The target is a DUF861 domain-containing protein from a Methylococcales bacterium.

Target sequence: MSKITIEHNPSEERLNELGVSSWEIWEKEISKFPIDFDETECAYVLDGEILVTPKGEEPVRIVAGDLVSFHAGLDSQWEVVKPLRKHYSYAFPNGI

Starting nanobody binder, numbered sequentially along its chain: EVQLVESGGGLVQAGGSLRLSCVASGISISKKNIAWYRQPPGNERDWVATIGSANLYYADSVKGRFTVSRDNAKNTLYLQMNSLEPEDTATYYCWDIHRNIWGQGTLVTVSS

Folding the sequences together gives this model.
């Protein structure tokens, strides 16, 4: 099963129900780095663009307006291609 | 508050070895992704190595020479640097990827 799930442009009502505005903020300049996950991270991208490449798989493009789950067990390479700003939370262990 | 403090930098001859430490406080480093970066004089920060929850990652320029490890009991990340070259001269930083927190850096100077 995919270790990355994306919901494009969720409604404001859905974001409010999830409490996204209260989640922490993460920012990063243009860069490349590896990262794996022992816990599922849910994120809502406010600005920017990132390519996330799971090991042995094709890159996944993630942009502003995407609600994303990076599922536990993901081993990936991240490439921030436009300066990124996102909300993130670990409160959803099975993803959204 | 979460803090990362690097230490162990210094002057070393080419071919020598040095071990850097990154002591975390306010958070457990167990299973967290913590990276080592370096900034050569007059240059941008370059990624060096990352210890992840299950994986170890190294830049090609340091593979076989540098080893990253952690000691959970001391809440400390280590970077063992062997076969040092003048090009390894830089300020070395540790970075908590998930919380986006940087240490203050420790200077390593490798002389020929």
């Amino acid at each position: 099963m995919s270790k990355i799930t994306i919901e494009h442009n969720p409604s404001e009502e859905r974001l409010n129900e999830l409490g996204v505005s209260s989640w922490e903020i993460w920012e990063k300049e243009i860069s490349k780095f590896p990262i794996d996950f022992d816990e599922t991270e849910c994120a809502y991208v406010l600005d920017g663009e990132i390519l996330v490449t799971p090991k042995g798989e094709e890159p996944v493009r993630i942009v502003a307006g995407d609600l994303v789950s990076f599922h536990a067990g993901l081993d990936s390479q991240w490439e921030v291609v436009k300066p990124l700003r996102k909300h993130y939370s670990y409160a959803f262990p099975n993803g959204i | 508050e979460v803090q990362l403090v690097e230490s162990g930098g210094g002057l070393v001859q080419a071919g020598g070895s040095l071990r850097l430490s990154c002591v975390a406080s306010g958070i457990s480093i167990s299973k967290k992704n913590i990276a080592w970066y370096r900034q050569p004089p007059g240059n941008e920060r370059d990624w060096v190595a990352t210890i992840g929850s299950a994986n170890l990652y190294y830049a090609d320029s340091v593979k076989g020479r540098f080893t990253v490890s952690r000691d959970n009991a001391k809440n400390t990340l280590y970077l063992q640097m062997n076969s040092l070259e003048p090009e390894d001269t830089a300020t070395y930083y540790c970075w908590d990827i998930h919380r986006n927190i940087w240490g203050q850096g420790t200077l390593v100077t490798v002389s020929s």

All structures and binding changes here are computed predictions of each variant's interface, not measurements.

What happens when the binder's Asn33, in CDR1, becomes Leu? Predicted binding is greatly reduced. Asn33 rests against target Ile35 and hydrogen-bonds to the backbone and side chain of target Asp36. Leucine's side chain cannot make those bonds, a plausible cause, although the mutant cannot be placed reliably on the target.

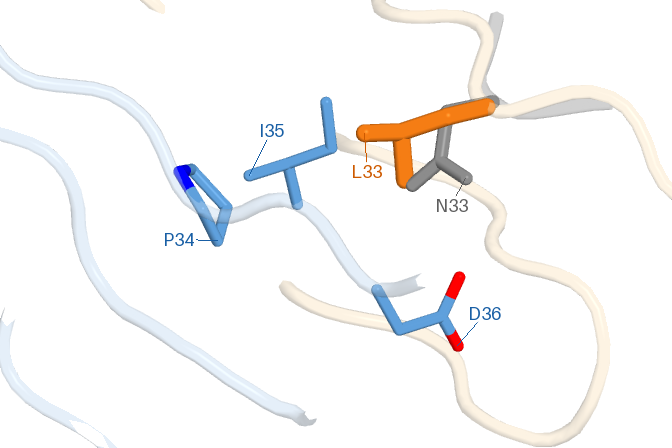
Asn33 to Leu, overlaid on the earlier pose, with the old side chain gray, the new one orange and target Pro34, Ile35 and Asp36 blue. Here and below, any dashes link polar atoms that lie close in one sampled model; the discussion ignores those that don't recur across predictions.

How does the starting design respond to Ser53 to Lys, in CDR2? The substitution reduces predicted binding. Lysine keeps serine's contact with target Asp38 but loses its hydrogen bonds to target Asp36, and binder Asn33 and Ala54 also lose bonds to that aspartate. New bonds from binder Asn55 and Tyr57 apparently do not compensate.

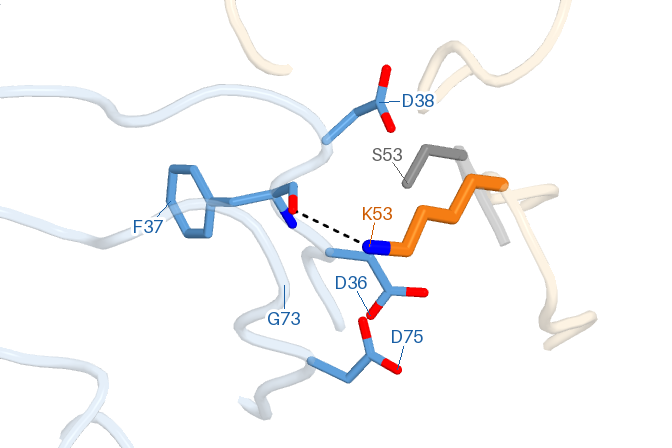
Ser53 to Lys, with target Asp36, Phe37, Asp38 and Asp75.

What if Ser30 to Arg, in CDR1, is paired with Thr50 to Ile, in CDR2? Predicted binding improves, and this mutant becomes the running best. Neither residue at position 30 makes a lasting target contact. Thr50 only grazes target Pro34, whereas isoleucine settles against its nonpolar ring. Binder Trp47 and His98 also gain hydrogen bonds to the target backbone. Better hydrophobic packing is a reasonable explanation, but neither substitution is tested alone.

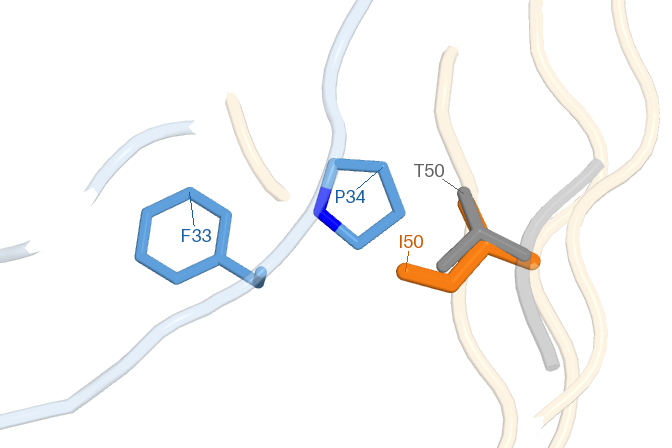
Thr50 to Ile, with target Phe33 and Pro34.

What does Ser53 to Lys do in this new background? Predicted binding is again reduced. Lysine lies against target Asp38 without forming a salt bridge, while binder positions 33, 53, 54 and 55 lose hydrogen bonds to target Asp36. The long side chain seems to unsettle this polar cluster.

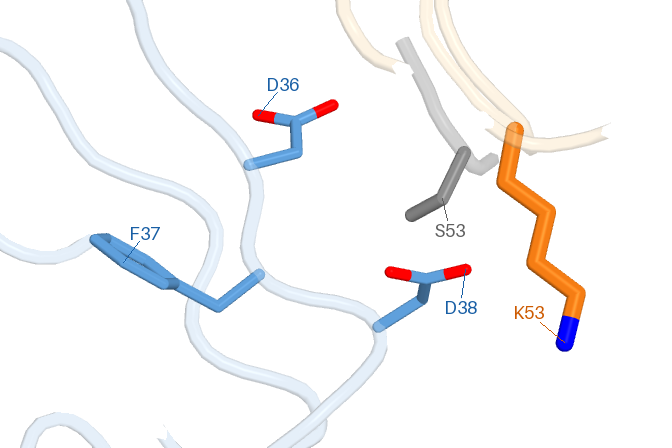
Ser53 to Lys, with target Asp36, Phe37 and Asp38.

What about Gly52 to Ser, next door in CDR2? Predicted binding is improved, and the substitution is carried forward. Glycine hardly reaches target Asp36, but serine sits against it and forms a hydrogen bond. The surrounding network shifts: binder Tyr57 gains a bond to target Asp36 and binder Asn55 one to target Asp75, while binder Asn33 and Ser53 give up bonds to Asp36. A small hydroxyl donor appears well suited to this carboxylate.

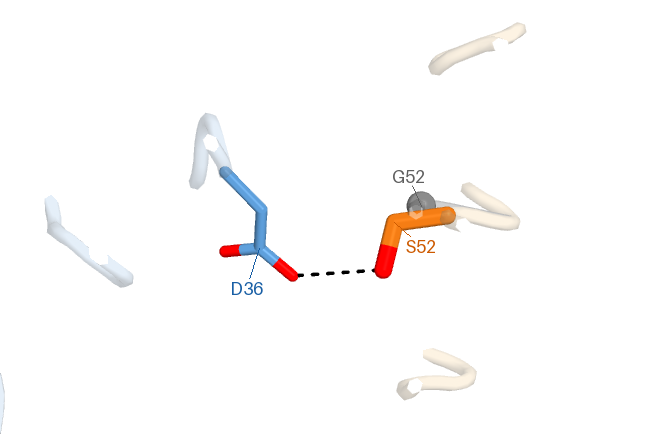
Gly52 to Ser, with target Asp36.

How does Trp95 to Gln, in CDR3, affect the design? It improves predicted binding and joins the running best. Tryptophan lies against target Trp26, Lys28 and Phe33, whereas glutamine only brushes Lys28. The contacts do not explain the gain, but they show that a large aromatic residue at an interface can be dispensable.

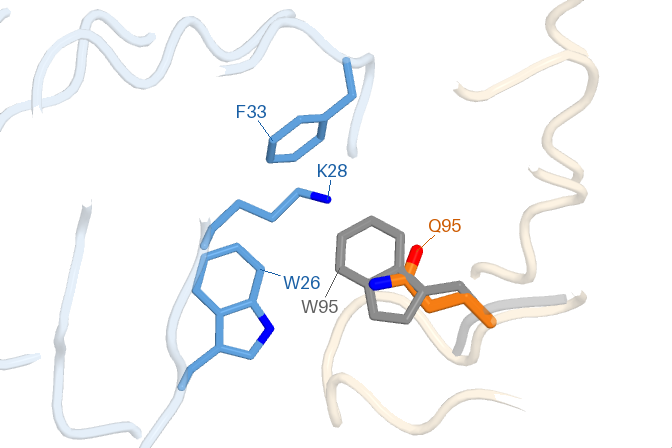
Trp95 to Gln, with target Trp26, Lys28 and Phe33.

What follows from combining Asn33 to Arg in CDR1 with Ser52 to Pro in CDR2? Predicted binding falls sharply, and no dependable bound arrangement emerges. Both original residues hydrogen-bond to target Asp36, Asn33 to its backbone. Proline has no donor to offer and arginine may be too long for the space, though their effects cannot be separated.

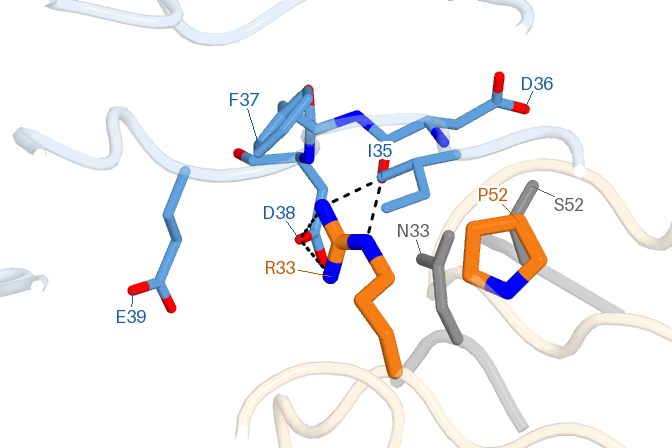
Asn33 to Arg and Ser52 to Pro, with target Ile35 through Glu39.

Where does Asn100 to Phe, in CDR3, lead? Predicted binding is strongly reduced. Asparagine touches target Trp26 and hydrogen-bonds to the backbone of target Glu27. Phenylalanine touches both residues but makes no such bond, suggesting that the polar link matters more here than added nonpolar surface.

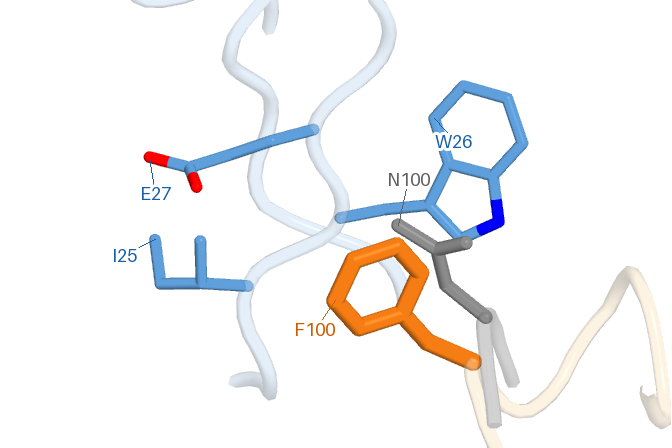
Asn100 to Phe, with target Ile25, Trp26 and Glu27.

What if Tyr57 to Phe in CDR2 accompanies Ile97 to Lys in CDR3? There is a large reduction in predicted binding, and the mutant's placement is uncertain. In the running best, Tyr57 lies across target Pro34 and Asp36 and hydrogen-bonds to the latter. Binder Ile97 meets target Ile35 and bonds through its backbone to target Trp26. Removing the hydroxyl or putting a charge beside Ile35 could each be costly.

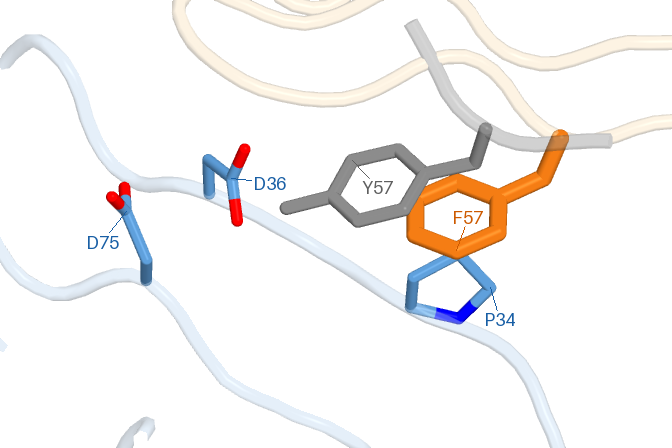
Tyr57 to Phe, with target Pro34, Asp36 and Asp75.

How does Tyr57 to Phe fare alone? Predicted binding is greatly reduced here too, with no trustworthy docking. Phenylalanine retains the ring but lacks the hydroxyl, so the lost hydrogen bond to target Asp36 is the likely cause. This substitution suffices for a large loss, which leaves the effect of Ile97 to Lys unknown.

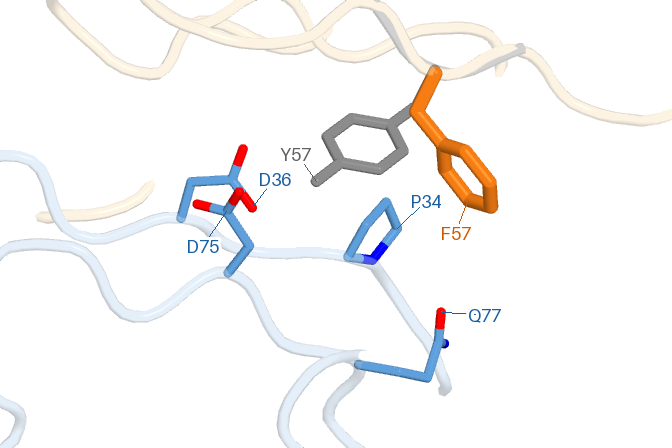
Tyr57 to Phe, overlaid on the earlier pose, with target Pro34, Asp36, Asp75 and Gln77.

What comes of His98 to Arg, in CDR3? Predicted binding drops steeply. Histidine nestles against target Ile35 and Phe37 and hydrogen-bonds to target Trp26, Tyr90 and the Asp36 backbone. Arginine keeps the packing and the Tyr90 bond, adding salt bridges to target Asp38 and Glu41 and a bond to the target's Glu39 backbone. However, the Trp26 and Asp36 bonds vanish, and binder Asn33, Trp47 and Ser53 lose contacts. Charge pairing apparently cannot replace histidine's compact fit.

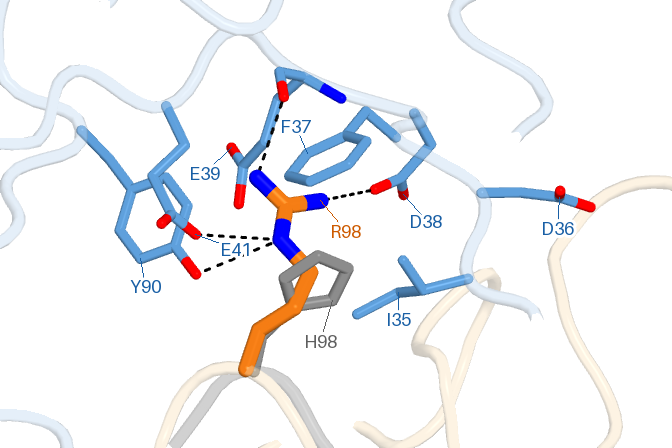
His98 to Arg, with target Ile35 through Glu39, Glu41 and Tyr90.

Back in CDR2, what is the effect of Tyr57 to Val? Predicted binding is much reduced, and the complex cannot be modelled with confidence. Short, nonpolar valine cannot reproduce tyrosine's hydrogen bond to target Asp36 and probably covers less of target Pro34.

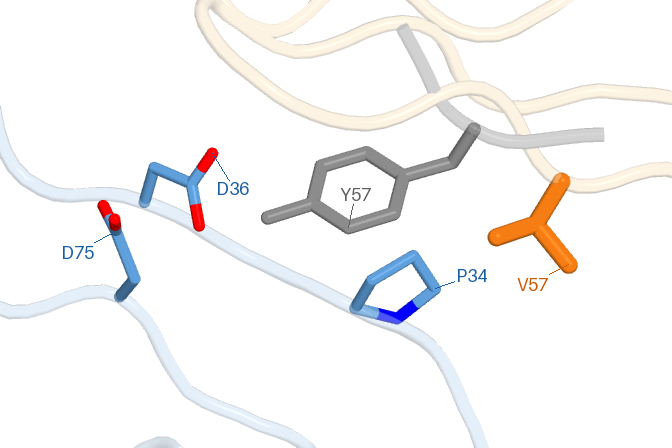
Tyr57 to Val, with target Pro34, Asp36 and Asp75.

And what about Tyr57 to Asn? This mutant also shows a large fall in predicted binding, with no reliable position on the target. Asparagine can donate a hydrogen bond but is much shorter than tyrosine. Together, the substitutions here suggest a need for both the ring against target Pro34 and the hydroxyl reaching target Asp36.

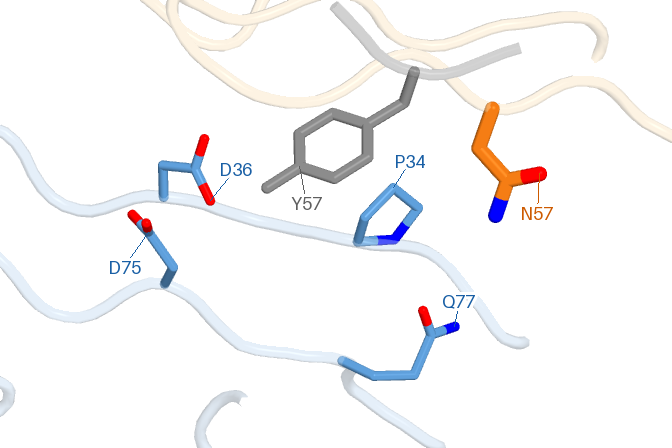
Tyr57 to Asn, with target Pro34, Asp36, Asp75 and Gln77.

How does Ser52 to Thr, in CDR2, compare with the running best? Predicted binding is essentially unchanged, so serine stays. Threonine touches and hydrogen-bonds to target Asp36 as serine does. The shared hydroxyl seems to be what counts, with the extra methyl group tolerated.

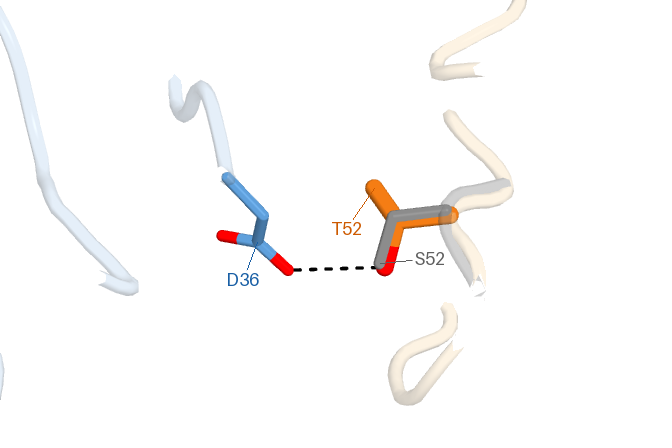
Ser52 to Thr, with target Asp36.

What does His98 to Lys do in CDR3? It greatly reduces predicted binding and leaves the bound geometry unresolved. A flexible, charged chain is probably a poor substitute for a ring that fits against target Ile35 and Phe37 while making hydrogen bonds nearby, in keeping with the arginine result.

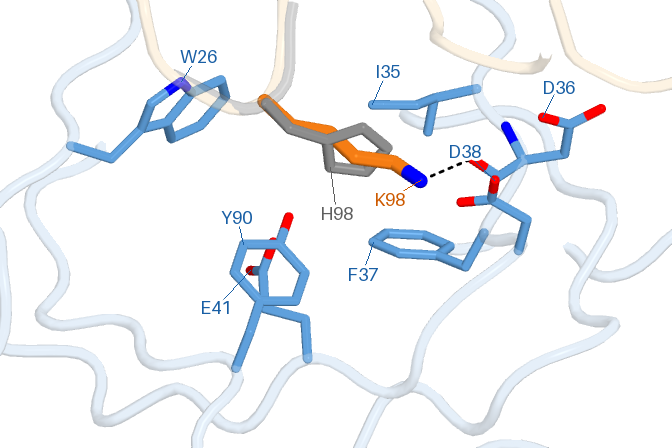
His98 to Lys, with target Trp26, Ile35, Asp36, Phe37 and Tyr90.

What happens with Ile50 to Leu, in CDR2? Predicted binding is reduced. Both side chains contact target Pro34, but with leucine, binder Trp47 and Asn100 lose their hydrogen bonds to the backbones of target Lys32 and Glu27, respectively. Different branching may alter how the binder sits, so shape seems to matter alongside hydrophobicity.

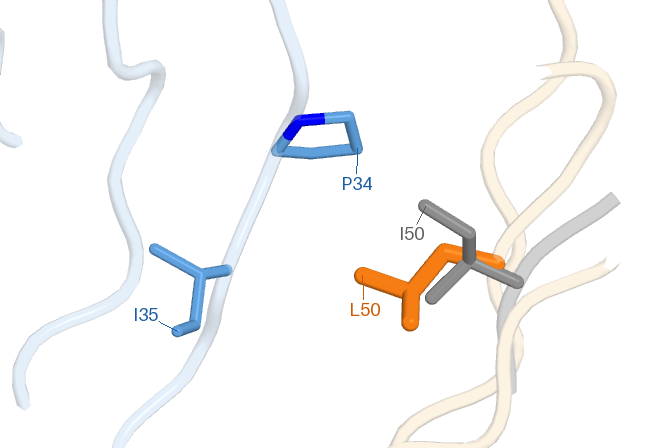
Ile50 to Leu, with target Pro34 and Ile35.

The best design overall carries Ser30 to Arg, Thr50 to Ile, Gly52 to Ser and Trp95 to Gln. Its predicted binding is greatly improved over the start, and its interface is modelled with confidence.

Final sequence: EVQLVESGGGLVQAGGSLRLSCVASGISIRKKNIAWYRQPPGNERDWVAIISSANLYYADSVKGRFTVSRDNAKNTLYLQMNSLEPEDTATYYCQDIHRNIWGQGTLVTVSS

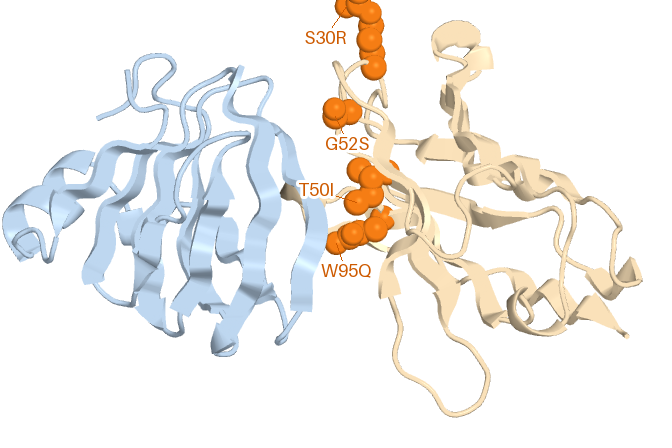
The final complex, with the target pale blue, the binder pale orange and side chains that differ from the start as orange spheres.

The predictions favor a binder that surrounds target Asp36 with neutral hydrogen-bonding groups: Asn33, Ser or Thr at 52, Asn55 and Tyr57, with Ser53 bonding to the neighbouring target Asp38. Against target Pro34, they favor Ile over Leu at binder position 50, alongside framework Trp47. In CDR3, they favor His98 against target Ile35, Phe37 and Tyr90, Asn100 at the backbone of target Glu27, and Gln over Trp at 95, with Ile97 retained beside target Ile35.

They argue against nonpolar replacements such as Leu at binder position 33 or Phe at 100, and against trading Tyr57 for Phe, Val or Asn. Despite the target's acidic residues, they also disfavor long, positively charged side chains at binder positions 53 and 98, where well-placed hydrogen bonds appear to count for more than opposite charge.